Side-chain replacements in a minibinder against phosphoribosyl-AMP cyclohydrolase

The target was a bacterial phosphoribosyl-AMP cyclohydrolase, with this sequence: MKNEKSGQPANWTTEEQPTPKFDANGLIPAIVQDAVTQDVLTLAYMNAESLAKTLASGETWFFSRSRQELWHKGATSGNTQKVVEIRCDCDADALLVLVQPNGPACHTGAQTCFYRTLDNRPTGKPSNWKTVRLENRPTGKPNN

The starting binder had this sequence: GSKYNFKKYKKLIIRILAQKAKELKKKGKDMSEKGLNKFLLDFFKSFGSKYYNDEFFKEFLKELKKQ

Co-folded model of the target and the binder:
Amino acid sequence: MKNEKSGQPANWTTEEQPTPKFDANGLIPAIVQDAVTQDVLTLAYMNAESLAKTLASGETWFFSRSRQELWHKGATSGNTQKVVEIRCDCDADALLVLVQPNGPACHTGAQTCFYRTLDNRPTGKPSNWKTVRLENRPTGKPNN
Amino acid sequence: GSKYNFKKYKKLIIRILAQKAKELKKKGKDMSEKGLNKFLLDFFKSFGSKYYNDEFFKEFLKELKKQ
């Protein structure tokens, strides 16, 4: 079978675009990642309609399990996410959505939703690289 | 370097929408040619896309028949 895709090398092993697999509830998990910083921004869910809207519009659309409705990320706040690329995992039952975010990704105002540790220790923040050095950790010892 | 191209995903979008249309038909929705056109118009209207045209509809019908 001949598989010709513009912009792909002829030695590529992938023959056609994979079809995402939705679970028994018609959902697929979507990991949203900043295409530039590579920060993992959120984990959300899509159904067939929200994925199709995401692909057609170039901005992320999700399915809210709690509200049982589609939602366009950032439609009200302006914190939209422009899609750069969508990948699936090896079984096509999870998505990696690479985006250029237009503002904070988390409803709390944080750049990502993944800022709480399970041991309740603070994480380093990208804008404060110098503050995450070991000699600056709060240990009860004086700095110097 | 980040780029998005609707044409890159057009066939996948059509495939997903055709699968949804078949599912709706099994649930008793009107999926005649008029019903299918309304289904697609409503889909694209919700985010103001200009990509819905006669060519898209013809490609959608072809994919739906293949499935």

Every structure and binding outcome described here was predicted by computation, and none was measured.

1. The first mutant carried Asn5→Phe, in the binder's first helix, where the asparagine had no stable contact with the target. The predicted change in binding was an increase, and the mutant became the running best. Phe5 lay against target Gly58 and Val83, although binder Tyr4 lost its hold on target Leu55 and Gly58. The ring probably covered this nonpolar patch better than a small amide could.

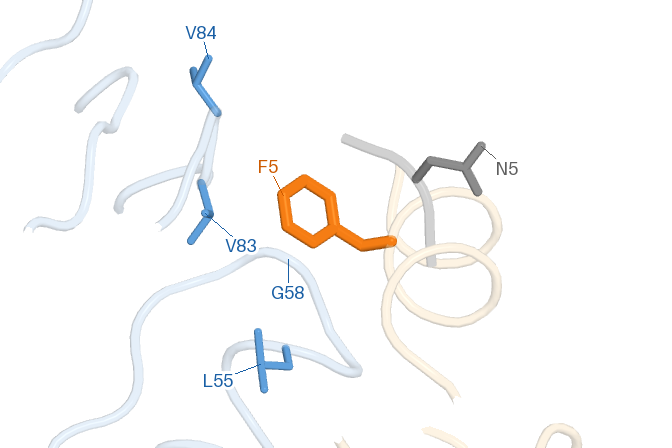
Asn5→Phe near target Leu55, Gly58, Val83 and Val84, with the old side chain gray, the new one orange and the target's residues blue. Dashes in these pictures mark polar contacts in a single prediction; the description keeps to bonds found in a majority of the models.

2. Ser46→Glu replaced a second-helix serine that hydrogen-bonded to target Lys53. As for the consequences, predicted binding held about level, and Ser46 stayed. The glutamate rested against target Trp61 instead of pairing with the lysine, so one modest contact may simply have offset another.

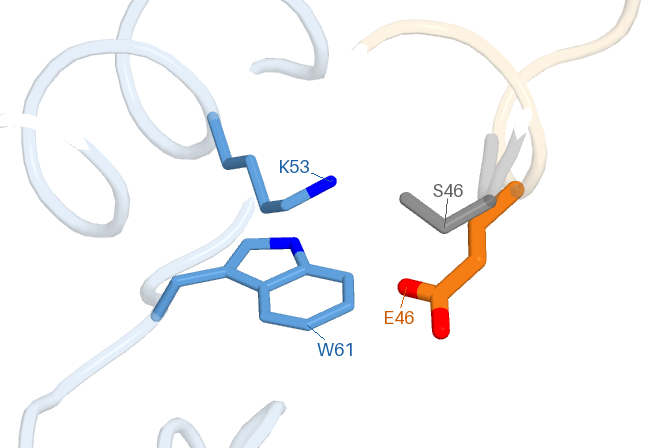
Ser46→Glu with target Lys53 and Trp61.

3. In Ser2→Ala/Lys8→Glu/Phe47→Trp, the old serine had touched target Ser57, the lysine's backbone had bonded to target Gln17, and the phenylalanine had covered target Lys53, Ala56 and Ser57. The modelled complex bound much less tightly than the running best and was discarded. Glu8 kept the backbone bond, but neither Ala2 nor Trp47 reached Ser57, and binder Phe43 and Ser46 lost their hydrogen bonds to Lys53. The larger ring may have disturbed the second helix, though its effect was not isolated.

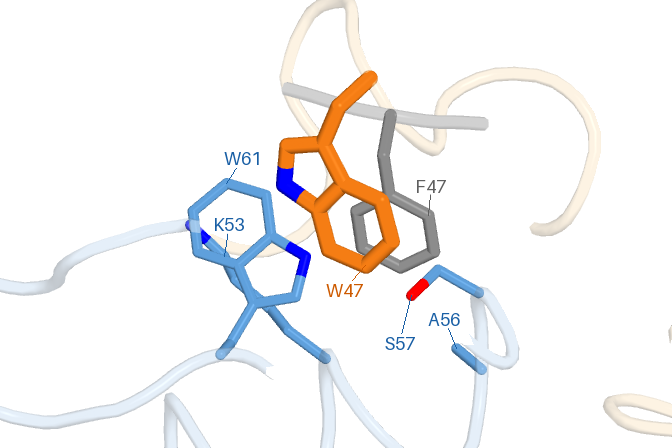
Phe47→Trp with target Lys53, Ala56, Ser57 and Trp61.

4. Phe5→Ile/Phe6→Leu/Lys11→Leu altered the first helix, where Phe5 met target Gly58 and Val83, Phe6 met target Ala56, and Lys11 had no regular partner. With these in place, predicted engagement was far worse than in the running best, and none was kept. Ile5 touched target Leu55 and Gly58 but not Val83, Leu6 stayed on Ala56, and Leu11 found no partner. Binder Lys8 also lost its backbone bond to target Gln17. Smaller aliphatic groups may have covered the surface less well than the rings.

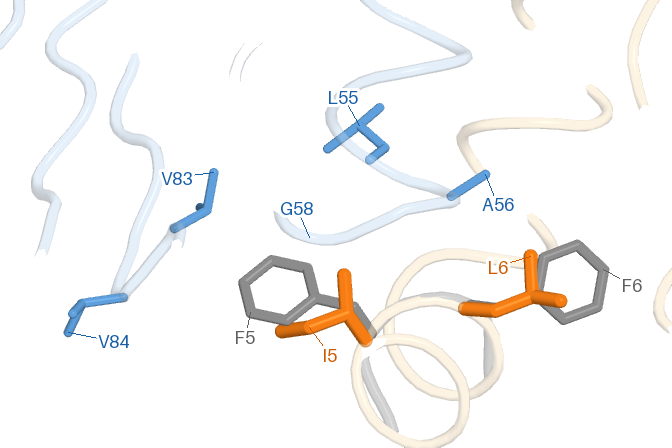
Phe5→Ile/Phe6→Leu with target Leu55, Ala56, Gly58, Val83 and Val84.

5. Phe5→Gln changed only the ring that lay on target Gly58 and Val83. The computed effect on binding was a decrease, so Phe5 remained. The glutamine merely grazed target Leu55, Val83 and Val84. Together with the first mutant, this suggested that the patch suited a broad nonpolar face better than an amide of either length.

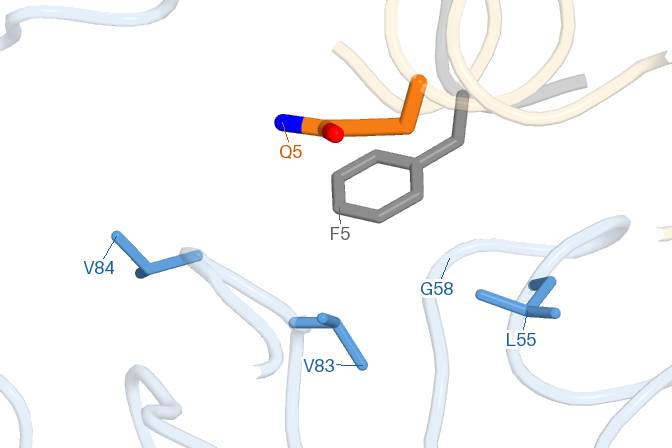
Phe5→Gln with target Leu55, Gly58, Val83 and Val84.

6. Phe5→Gly/Ile13→Phe/Gln19→Ala replaced that same ring, an isoleucine on target Leu55 and Ala56, and a glutamine that brushed target Thr19. Predicted binding worsened sharply, and the mutant was dropped. The binder shifted on the target: Gly5 formed a backbone hydrogen bond with Leu55, Phe13 also reached target Ala52, and Ala19 had no steady partner. Binder Tyr4 gained contacts, while binder Phe6 and Leu17 lost theirs. Removing one ring and inserting another mid-helix plausibly upset the fit.

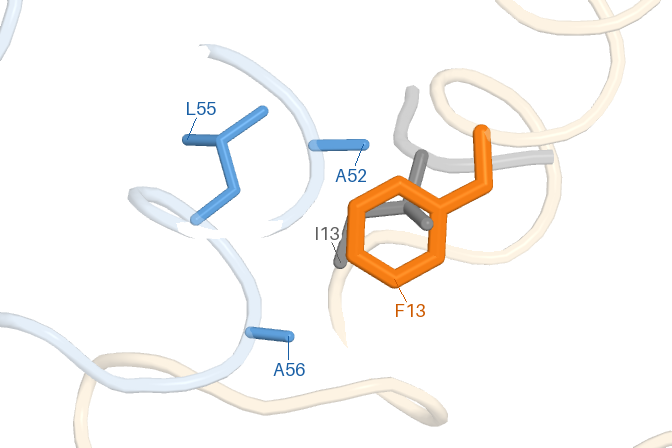
Ile13→Phe with target Ala52, Leu55 and Ala56.

7. Leu17→Asn replaced a first-helix leucine seated on target Ala52. This complex was predicted to bind less tightly than the running best, and Leu17 was retained. The asparagine hardly reached Ala52, binder Arg15 lost a salt bridge to target Glu16, and binder Lys20 left target Ala48. An alanine's methyl group offers an amide no hydrogen bond, which probably made leucine the better neighbour.

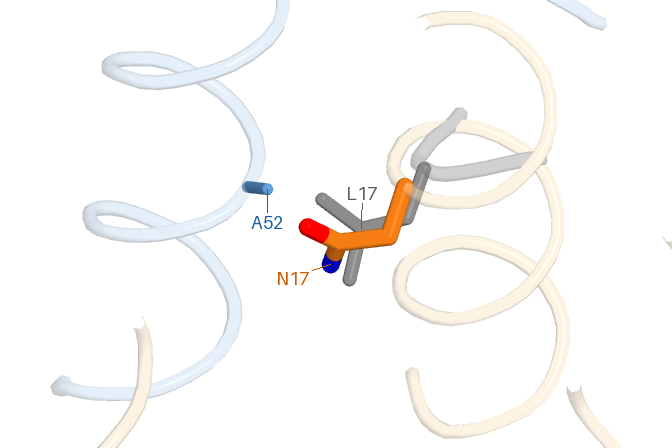
Leu17→Asn with target Ala52.

8. Ile16→Val/Gln19→Ile/Lys20→Trp lay further along the first helix, where Ile16 met target Ala48 and Leu51, Gln19 brushed target Thr19, and Lys20 rested on Ala48. With these in place, the target was predicted to be better engaged, and the mutant became the running best. Val16 added target Ala52 to its contacts, Ile19 reached target Phe22, and Trp20 spanned Ala48 and target Glu49. Wider nonpolar coverage probably outweighed losses that included binder Arg15's salt bridge, but no single replacement could be credited.

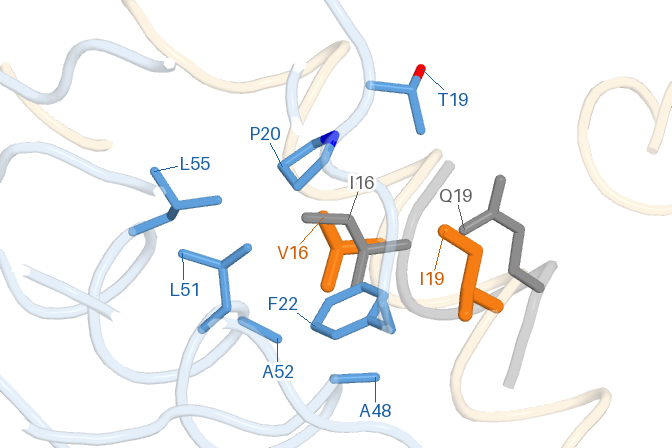
Ile16→Val/Gln19→Ile with target Thr19, Phe22, Ala48, Leu51 and Ala52.

9. Trp20→Arg exchanged the ring on target Ala48 and Glu49 for a long, positive side chain. Essentially no change in binding was predicted, and Trp20 stayed. Arg20 lay on Ala48 without forming a salt bridge to Glu49. The tryptophan therefore seemed dispensable, hinting that the previous gain owed more to binder positions 16 and 19.

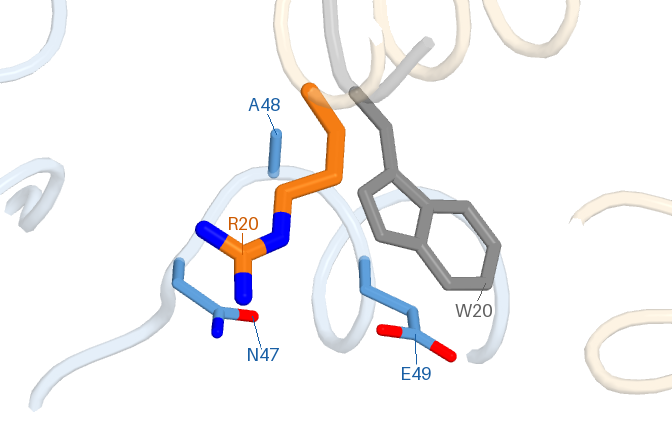
Trp20→Arg with target Asn47, Ala48 and Glu49.

10. Ile13→Thr put a smaller, more polar residue where the binder's first helix pressed on target Leu55 and Ala56. Predicted binding improved, making this the running best. Thr13 only skimmed target Ala52, Leu55 and Ala56, but binder Tyr9 gained a hydrogen bond to the backbone of target Ile86, and binder Arg15 moved its packing from target Gln17 to Thr19. Less bulk may have let the helix settle more favorably, since the threonine's own contacts did not explain the gain.

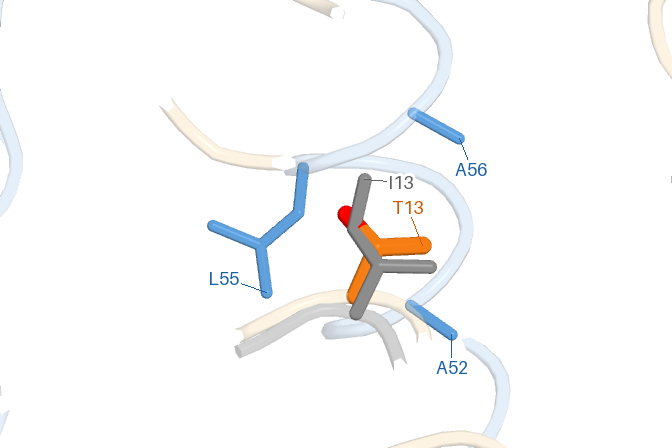
Ile13→Thr with target Ala52, Leu55 and Ala56.

11. Tyr9→Trp replaced the first-helix tyrosine that lay on target Leu55 and bonded to the backbone of target Ile86. The modelled complex bound less tightly than the running best, so Tyr9 was kept. Trp9 still touched Leu55 but made no bond to Ile86. The missing hydroxyl, the larger ring or both could have been responsible.

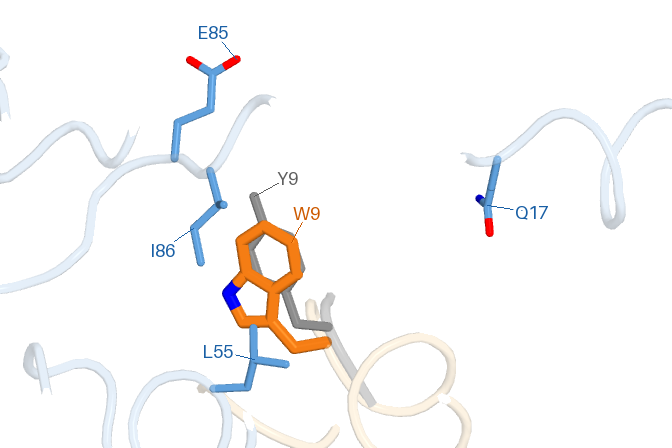
Tyr9→Trp with target Gln17, Leu55, Glu85 and Ile86.

12. Phe5→Glu/Val16→Met/Trp20→His changed residues that covered, respectively, target Leu55, Gly58 and Val83; target Ala48, Leu51 and Ala52; and target Ala48 and Glu49. Predicted engagement was worse than in the running best, and the mutant was set aside. Glu5 had no steady contact, Met16 traded Ala48 for target Phe22, and His20 hydrogen-bonded to Glu49. Binder Ile19 lost Phe22, and binder Tyr9 lost its bond to target Ile86. A cost from the polar residue at position 5 would fit the earlier mutants, but was not isolated here.

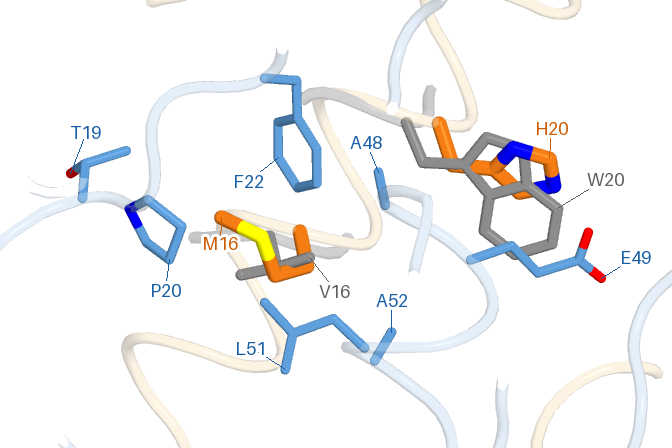
Val16→Met/Trp20→His with target Phe22, Ala48, Glu49, Leu51 and Ala52.

13. In Leu12→Lys/Ile19→Val/Phe47→His, the old residues had touched, in order, target Pro20 and Leu55; target Phe22; and target Lys53, Ala56 and Ser57. The computed effect on binding was a large decrease, and nothing was carried forward. Val19 kept Phe22, but Lys12 made only glancing contacts and His47 retained only Lys53. Putting polar groups on nonpolar surface in both helices was the likely cost.

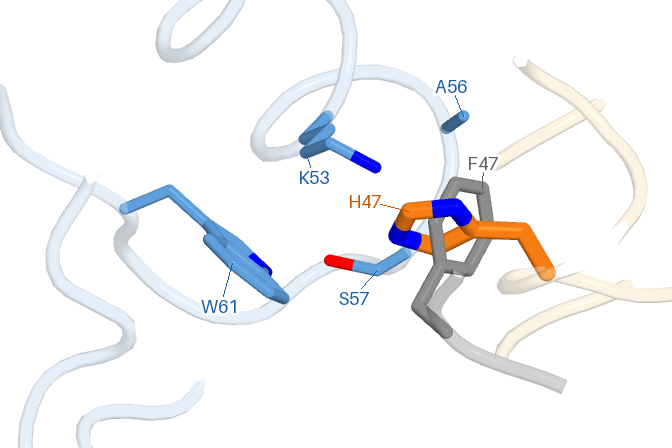
Phe47→His with target Lys53, Ala56, Ser57 and Trp61.

14. Trp20→Glu/Phe47→Val/Phe57→Leu replaced the rings on target Ala48 and Glu49 and on target Lys53, Ala56 and Ser57, along with a third-helix residue that had no steady target contact. Predicted binding held roughly steady, and the running best stood. Glu20 sat against the like-charged Glu49, Val47 kept Lys53 and Ser57, and Leu57 stayed off the interface. Position 20 again appeared tolerant, and position 47 seemed to accept a smaller nonpolar group.

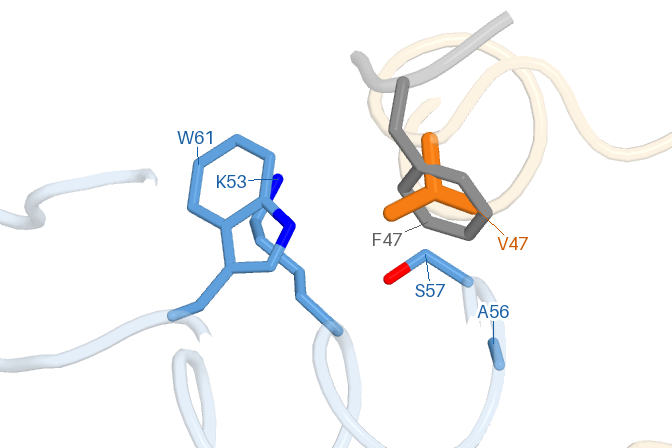
Phe47→Val with target Lys53, Ala56, Ser57 and Trp61.

15. Phe43→Trp enlarged the second-helix ring lying on target Ala52, Lys53 and Ala56. The complex was predicted to bind far less tightly than the running best, and Phe43 stayed. Trp43 touched the same residues, so the contacts did not account for the drop. The space between binder and target may have been too tight for an indole.

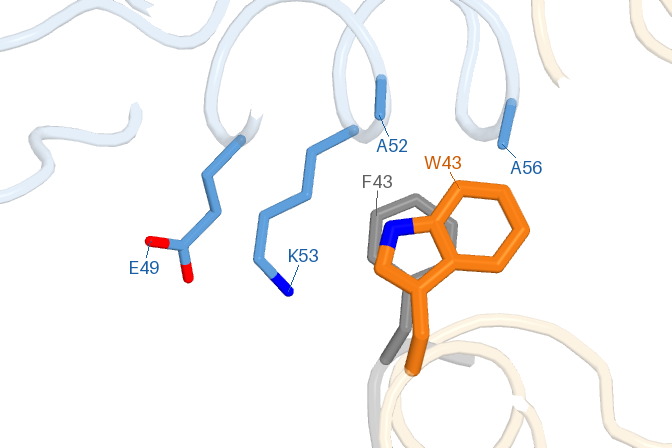
Phe43→Trp with target Glu49, Ala52, Lys53 and Ala56.

16. Thr13→Pro/Arg15→Asp/Phe43→Val replaced the threonine skimming target Ala52, Leu55 and Ala56, the arginine bonded to target Thr19 and the backbone of target Gln17, and the ring on target Ala52, Lys53 and Ala56. With these in place, modelled engagement was far worse, and the mutant was rejected. Pro13 only brushed Leu55, Asp15 kept Thr19 but lost Gln17, and Val43 lost steady contact. Proline may have distorted the first helix, as binder Tyr9 left Leu55 and binder Leu17 left Ala52, but the causes could not be separated.

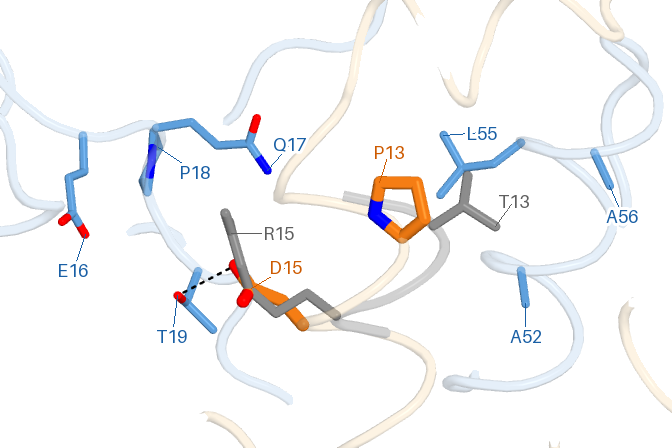
Thr13→Pro/Arg15→Asp with target Gln17, Thr19, Ala52, Leu55 and Ala56.

17. Glu23→Val changed a first-helix residue that only grazed target Ala48. The predicted change in binding was negligible, and Glu23 remained. The valine made no lasting contact, probably because this position lay too far toward the rim for a short nonpolar group to be buried.

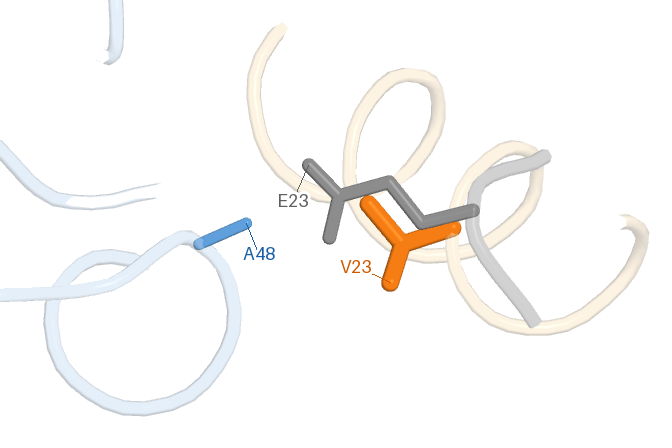
Glu23→Val with target Ala48.

18. Tyr9→Phe/Phe43→Thr/Phe47→Leu replaced the tyrosine on target Leu55 and Ile86 and the rings covering target Ala52, Lys53, Ala56 and Ser57. Predicted binding was about unchanged, and the mutant was not adopted. Phe9 kept Leu55 without the Ile86 bond, and Thr43 made no steady contact. Leu47 kept the old contacts and added target Trp61, while binder Thr13 settled on Leu55 and binder Phe44 on Ala56. These gains may have compensated, and neither the Tyr9 hydroxyl nor the Phe43 ring appeared indispensable.

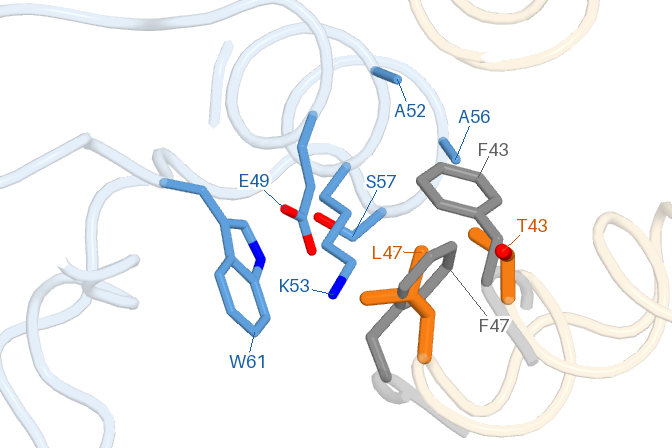
Phe43→Thr/Phe47→Leu with target Ala52, Lys53, Ala56, Ser57 and Trp61.

The best design overall was mutant 10, carrying Asn5→Phe/Ile13→Thr/Ile16→Val/Gln19→Ile/Lys20→Trp. It had a confidently modelled interface and was predicted to bind far better than the starting binder. Its sequence was: GSKYFFKKYKKLTIRVLAIWAKELKKKGKDMSEKGLNKFLLDFFKSFGSKYYNDEFFKEFLKELKKQ

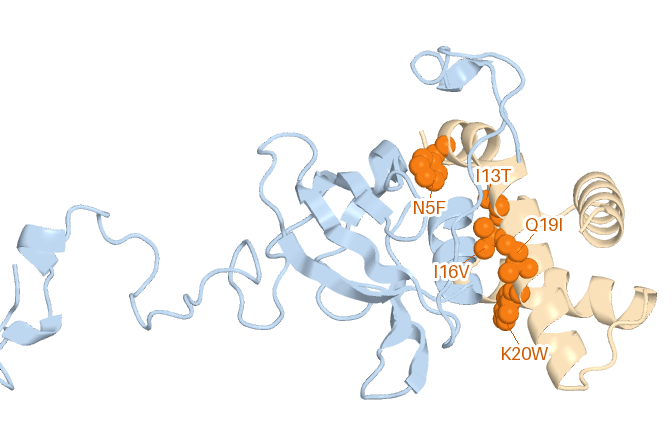
The whole final complex, with the target pale blue, the binder pale orange and the side chains that differ from the start as orange spheres.

The predictions favored a mostly nonpolar binder face over the target helix from Ala48 to Ser57. On the binder's first helix, that meant phenylalanine at position 5 against target Leu55, Gly58 and Val83, and leucine at 17 on target Ala52; amides were predicted to bind worse at both. Threonine was preferred to the bulkier isoleucine at 13. Binder Val16 on target Ala48, Leu51 and Ala52 and binder Ile19 on target Phe22 also suited the site, although they were introduced together, along with Trp20. Binder Phe6 and Leu12 completed the nonpolar face, with support only from combined mutants. At the edges, binder Tyr9 bonded to target Ile86, and binder Arg15 to target Gln17 and Thr19.

On the second helix, the predictions favored phenylalanine at 43 and a nonpolar residue no larger than phenylalanine at 47, over target Lys53, Ala56 and Ser57. Smaller residues were tolerated at both in some combinations, and binder positions 20, 23 and 46 accepted other chemistry with little predicted effect. The clearest things to avoid were tryptophan at 9 or 43 and polar side chains at 5 or 17. Lysine at 12, proline or phenylalanine at 13, aspartate at 15, and histidine or tryptophan at 47 were also suspect, but appeared only alongside other replacements.